The target was nitrogen regulatory protein P-II from Maricaulaceae.

Target sequence: MARTVRKKLIAIVETPHLKRLIDLFRQCGVTGFTVLEGREGSGLGGDWTREDVLDATEMKVVLSVMKPETAEKVFELAEPFFARYPGIIYAHDVEVVRGERF

Starting minibinder sequence: MITVEQVIEKTKRALERNGFTVLKVKKVVFKDGAYHAYYDVEQDGVKYDALAIYRDGEIELHNNMQ

Predicted complex (target, then binder):
Amino acid sequence: MARTVRKKLIAIVETPHLKRLIDLFRQCGVTGFTVLEGREGSGLGGDWTREDVLDATEMKVVLSVMKPETAEKVFELAEPFFARYPGIIYAHDVEVVRGERF
Amino acid sequence: MITVEQVIEKTKRALERNGFTVLKVKKVVFKDGAYHAYYDVEQDGVKYDALAIYRDGEIELHNNMQ
Repeated sequence: MARTVRKKLIAIVETPHLKRLIDLFRQCGVTGFTVLEGREGSGLGGDWTREDVLDATEMKVVLSVMKPETAEKVFELAEPFFARYPGIIYAHDVEVVRGERF
Repeated sequence: MITVEQVIEKTKRALERNGFTVLKVKKVVFKDGAYHAYYDVEQDGVKYDALAIYRDGEIELHNNMQ
């Protein structure tokens, strides 16, 4: 059976805006996604405190595989999102087994 | 060495920080060098099957709509 081509979307967003991105995905018909959490203690220097880095915002990486037409809808809604909030969203083609599930 | 209870606490907290309500801890298994914690979760009335993979302080959260 031949593999099916799909889009893999990668979104990098600030933690406070993650729920809004998930809502956007749901509105476009995205049914599944993966969130990569940060490592414990990542980014903390030995001589720094939390107060010394209070303006740093933790980023989340969100991954999802979807049909090309679904990805088009996501990009349309994501354009104003990333015009307002820091981060990036991008996609590339992937081959999947059992493509009817994505 | 981290315990299963600590894995549940950390992964449940991660799901909650991402805006999910944890409804149930279904099971936790250790395989392939990582803990796999299975949850029922909900966000805005939508239920998901959630899998949290804990490996060396890193968490991956896989969410699939039920």

All structures and outcomes described here were computed predictions, and none was measured in an experiment.

The first mutant, Ile59Lys, was expected to hurt badly. In the starting binder, Ile59 on strand 4 lay against target Glu37 and shared a backbone hydrogen bond with it. Lysine might seem a natural partner for glutamate, but the mutant had no reliable docked position. The strand may have needed isoleucine's hydrophobic packing.

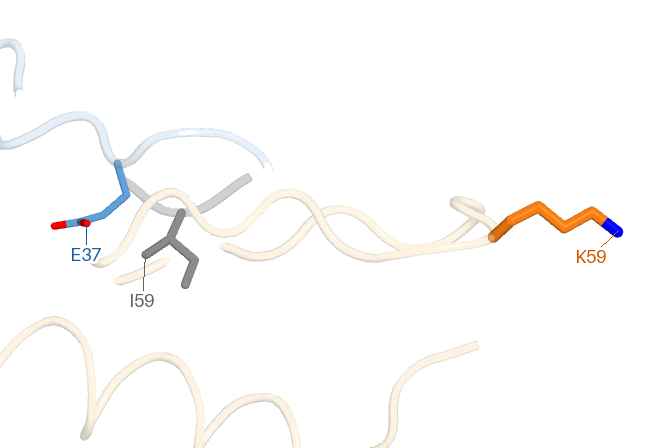
Ile59Lys overlaid on the earlier pose beside target Glu37, with the old side chain gray, the new one orange and target residues blue. Throughout, dashed lines are the polar contacts of just the one model drawn; some don't hold up in repeat predictions, and the text doesn't count them.

Asn63Thr was also expected to hurt severely. Farther along strand 4, Asn63 had rested against target Phe33 and paired with its backbone, whereas the threonine version could not be placed with confidence. Threonine usually suits strands, so its branched shape may have been a poor local fit.

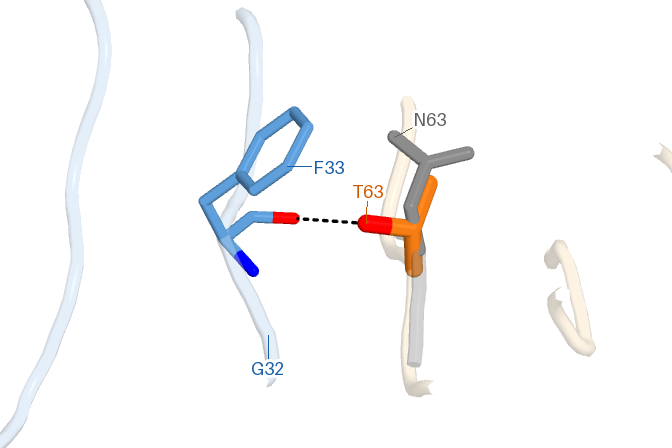
Asn63Thr with target Gly32 and Phe33.

Lys10Arg, in helix 1, was expected to help, and it became the incumbent, the best design so far. The lysine had formed a salt bridge with target Glu40, while the arginine had no lasting target contact, so the contacts did not explain the gain.

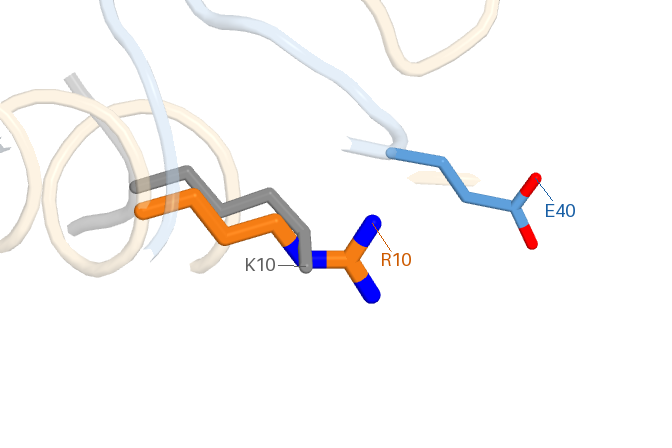
Lys10Arg with target Glu40.

On that background, Gln6Glu was expected to do considerable harm. Neither residue at this helix position held on to the target, and binder Arg10 and Arg17 actually gained contacts with target Glu40 and Glu37, respectively. Nothing in those changes accounted for the loss.

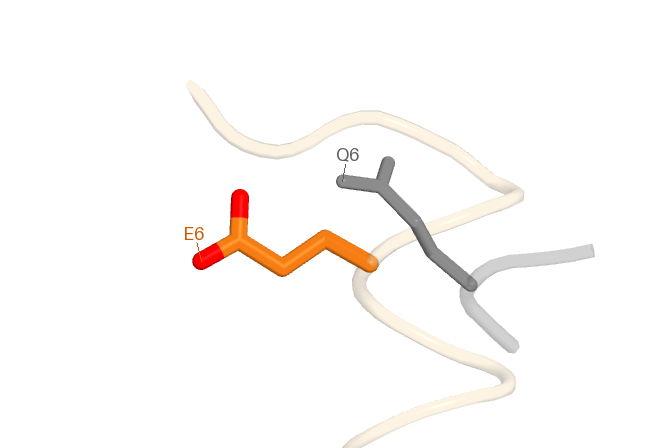
Gln6Glu, with no target residue near enough to draw.

Glu16Arg was expected to hurt as well. This helix position made no steady contact with the target before or after. Binder Arg10 settled against target Glu40, but the cause of the decline remained unclear.

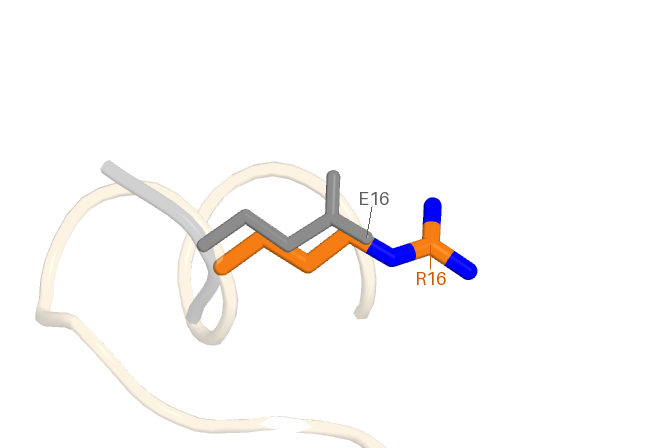
Glu16Arg, with no target residue within drawing range.

The next mutant combined Gln43Ser, Asp44Gly, Glu58Asp and Asn64Gln, and was expected to hurt greatly. Binder Gln43 had touched target Lys19 and Ile22 and hydrogen-bonded to Arg26. Binder Asp44 had formed salt bridges with target Lys19 and Arg26, and binder Glu58 with target Arg39, while Asn64 only grazed the target. No dependable complex emerged. Shortening several contacting side chains may have removed too much support, though no single mutation could be blamed.

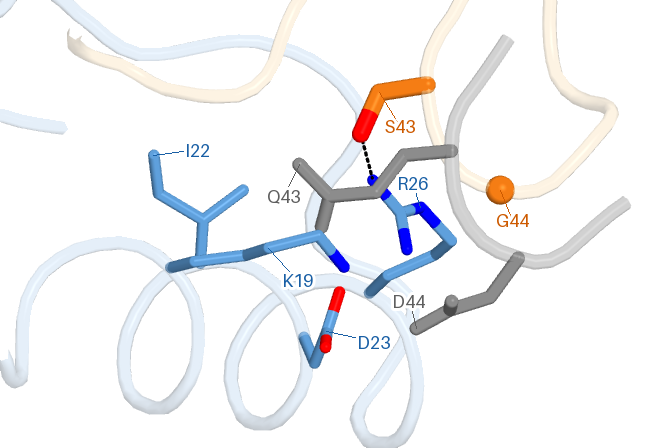
Gln43Ser and Asp44Gly with target Lys19, Ile22, Asp23 and Arg26.

Together, Asn18Ser, Asp44Ser, Arg55Lys and Glu58Ser were expected to hurt heavily. On the binder helix, Asn18 had contacted target Leu18 and hydrogen-bonded to Glu37, while binder Arg55 had no regular partner. The serines shortened position 18 and removed the charges behind the salt bridges at 44 and 58, which may jointly explain why the docking became uncertain.

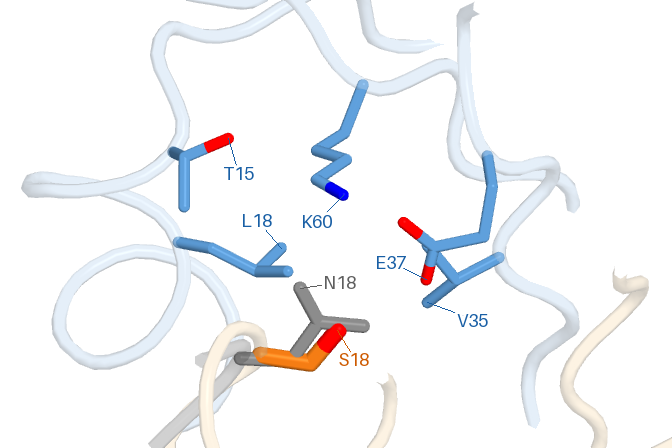
Asn18Ser overlaid on the earlier pose, with target Thr15, Leu18, Val35, Glu37 and Lys60.

Asn63Met was expected to make little difference and was not kept. Methionine preserved both the backbone hydrogen bond and the packing with target Phe33. Elsewhere, binder Arg17 gained a salt bridge to target Glu37, while binder Gln43 and Asp44 lost their polar links to target Arg26, perhaps an even trade.

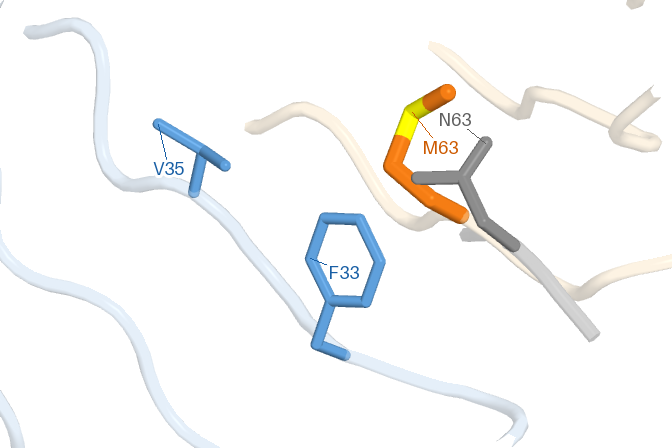
Asn63Met with target Phe33 and Val35.

A mutant carrying Glu16Arg, Gly19Glu, Asp44Ser and Asn63Met was expected to help, and all four joined Lys10Arg in the incumbent. Binder Glu19 leaned on target Lys19, which the loop's glycine had only brushed. Binder Ser44 gave up the aspartate's salt bridges but hydrogen-bonded to target Asp23, replacing a close approach of two negative charges. Binder Met63 kept the contacts with target Phe33, and Arg16 stayed off the interface. Relief of repulsion and better loop packing were plausible contributors, but neither was isolated. Notably, the set included one mutation that had been unfavorable alone and another that had been neutral.

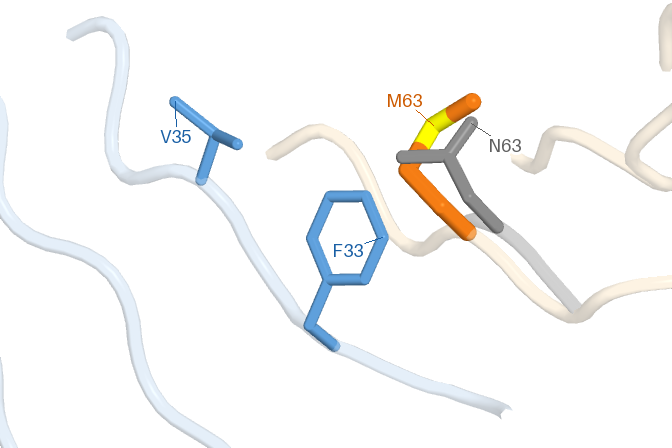
Asn63Met in the combined mutant, with target Phe33 and Val35.

Against the new incumbent, Ser44Tyr was expected to hurt sharply. The tyrosine lost serine's hydrogen bond to target Asp23 and lay against target Lys19, which in turn lost its contact with binder Glu19. The large ring probably crowded a spot better suited to a small polar group.

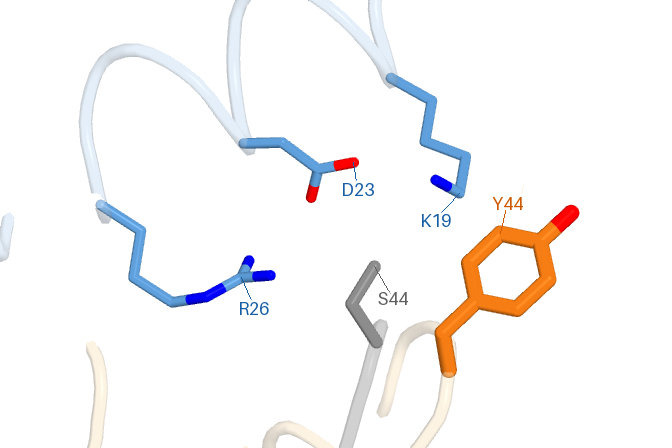
Ser44Tyr with target Lys19, Asp23 and Arg26.

Phe20Leu, Gln43Glu, Glu58Thr and Met63Tyr, made at once, were expected to do major damage. Binder Phe20 had nestled against target Ile22 and Phe33, and binder Met63 shared that Phe33 contact. Binder Gln43 had touched target Lys19, and binder Glu58 had paired with target Arg39. The mutant yielded no trustworthy binding arrangement. Reshaping the hydrophobic contact from two sides was one possible cause, inseparable from the charge changes.

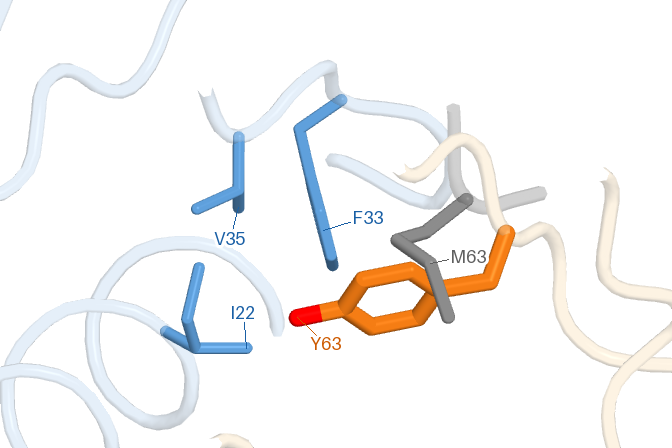
Met63Tyr with target Ile22, Phe33 and Val35.

Arg17Phe was expected to hurt. In helix 1, the arginine had formed a salt bridge with target Glu37, despite sitting near the positive charge of target Lys60. Phenylalanine touched target Thr15 instead. Binder Tyr48 gained a hydrogen bond to target Arg26, but binder Ala14, Ser44 and Glu58 each lost a contact. The ring apparently could not make up for the charge pairing.

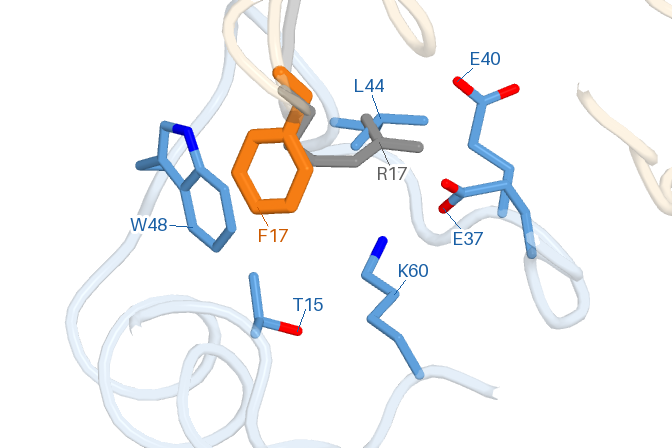
Arg17Phe with target residues including Thr15, Glu37 and Lys60.

Taken alone, Gln43Ser was expected to hurt a great deal. Glutamine had reached from strand 2 to target Lys19, which serine scarcely met, and binder Glu58 also slipped off target Gly38. This suggested that side-chain length mattered at position 43.

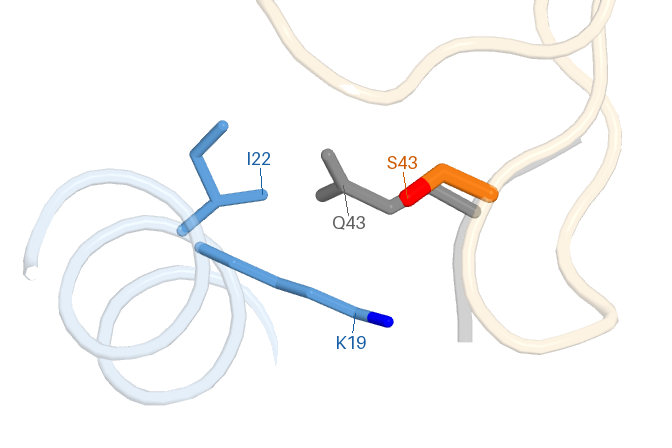
Gln43Ser with target Lys19 and Ile22.

Asp56Arg was expected neither to help nor to hurt, so the incumbent stood. This loop position went from skimming target Arg39 to forming a backbone hydrogen bond with it. That a charge reversal mattered so little suggested a peripheral side chain.

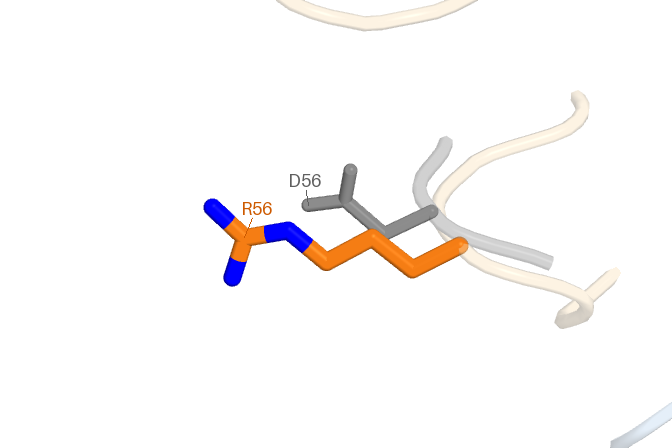
Asp56Arg, with no target residue close enough to show.

Little change was expected from Glu58Arg, which was also left behind. It replaced a salt bridge to target Arg39 with neighboring positive charges, and binder Arg10 and Ile59 lost contacts around target Gly38 and Glu40. The contacts did not explain this tolerance, but the salt bridge appeared dispensable.

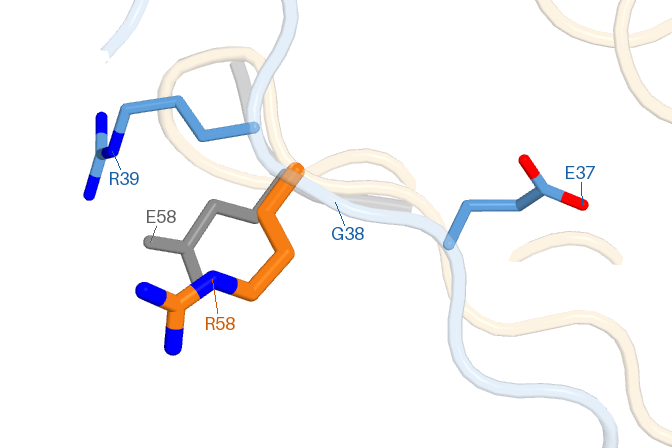
Glu58Arg with target Glu37, Gly38 and Arg39.

Met63Leu was expected to be roughly neutral, and methionine stayed. Leucine made the same backbone hydrogen bond and packing contact with target Phe33. Like asparagine and methionine, and unlike threonine, it has no branch at the beta carbon, which may be why it fitted.

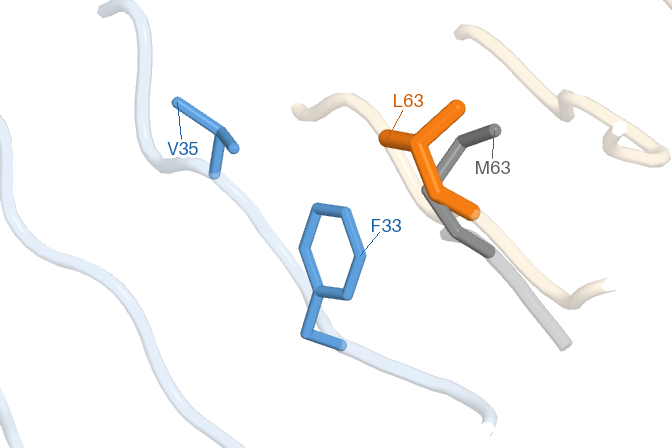
Met63Leu with target Phe33 and Val35.

Leu15Phe was expected to help and was carried into the incumbent. Neither side chain at this helix position consistently touched the target, but binder Gln43 gained packing with target Ile22, and binder Met63 with target Val35, while binder Glu58 left target Gly38. The larger ring may have acted indirectly by adjusting the binder's internal packing.

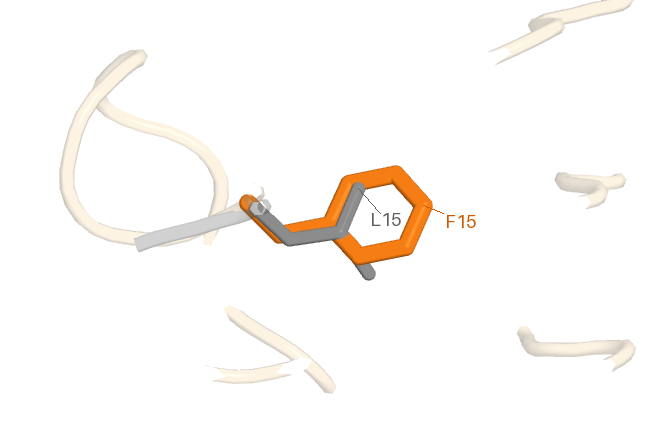
Leu15Phe, with no target residue near enough to appear.

Ala14Lys was expected to hurt. Alanine had sat against target Glu37, and lysine added a salt bridge to it. However, that same glutamate lost its salt bridge with binder Arg17, its hydrogen bond with binder Asn18 and its backbone pairing with binder Ile59. The new charge pair seemed to displace a more valuable network.

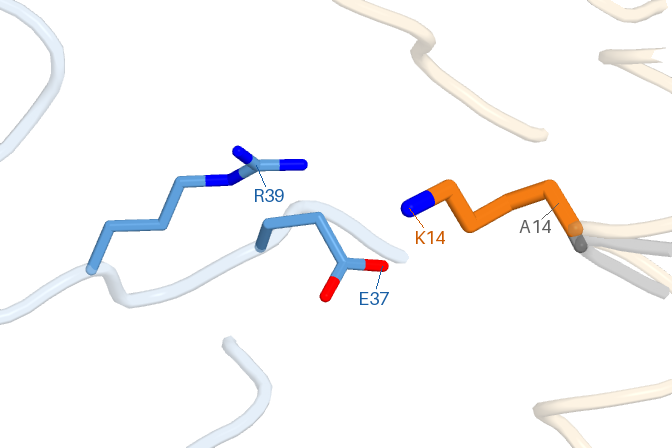
Ala14Lys with target Glu37 and Arg39.

The best design overall carried Lys10Arg, Leu15Phe, Glu16Arg, Gly19Glu, Asp44Ser and Asn63Met. Together these were expected to help greatly relative to the start, and the interface was predicted with confidence.

Final sequence: MITVEQVIERTKRAFRRNEFTVLKVKKVVFKDGAYHAYYDVEQSGVKYDALAIYRDGEIELHMNMQ

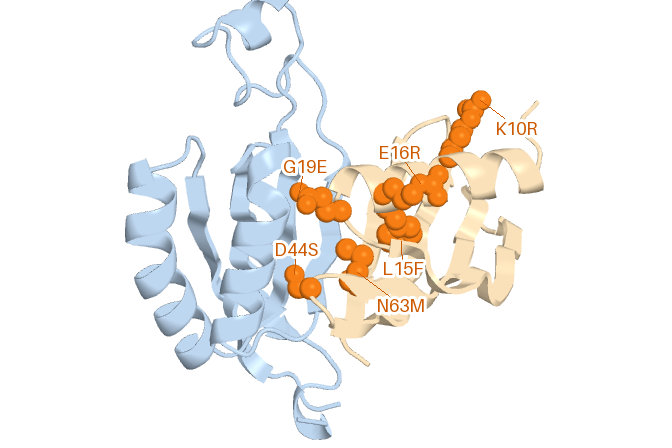
The whole final complex, with the target pale blue, the binder pale orange and side chains that differ from the start as orange spheres.

The predictions favored a binder whose strand paired with the target's, through backbone hydrogen bonds from binder Ile59, Leu61, Met63 and Met65 to target Glu37, Val35, Phe33 and Thr31, respectively. Binder position 59 preferred isoleucine to lysine, and position 63 accepted asparagine, methionine or leucine but not threonine. Alongside, the binder's aromatic Phe20 and Tyr48 covered target Phe33, though neither was tested alone.

Around target Glu37, the favored binder arrangement was a small Ala14, a positive Arg17 and a hydrogen-bonding Asn18. Facing the target helix at Lys19, Ile22 and Asp23, it was a long polar Gln43 and a small Ser44, possibly aided indirectly by Phe15. Charge was flexible at binder positions 56 and 58. The predictions argued against lysine at 14, phenylalanine at 17, a shortened side chain at 43, a bulky ring at 44 and, although it lay off the interface, glutamate at 6.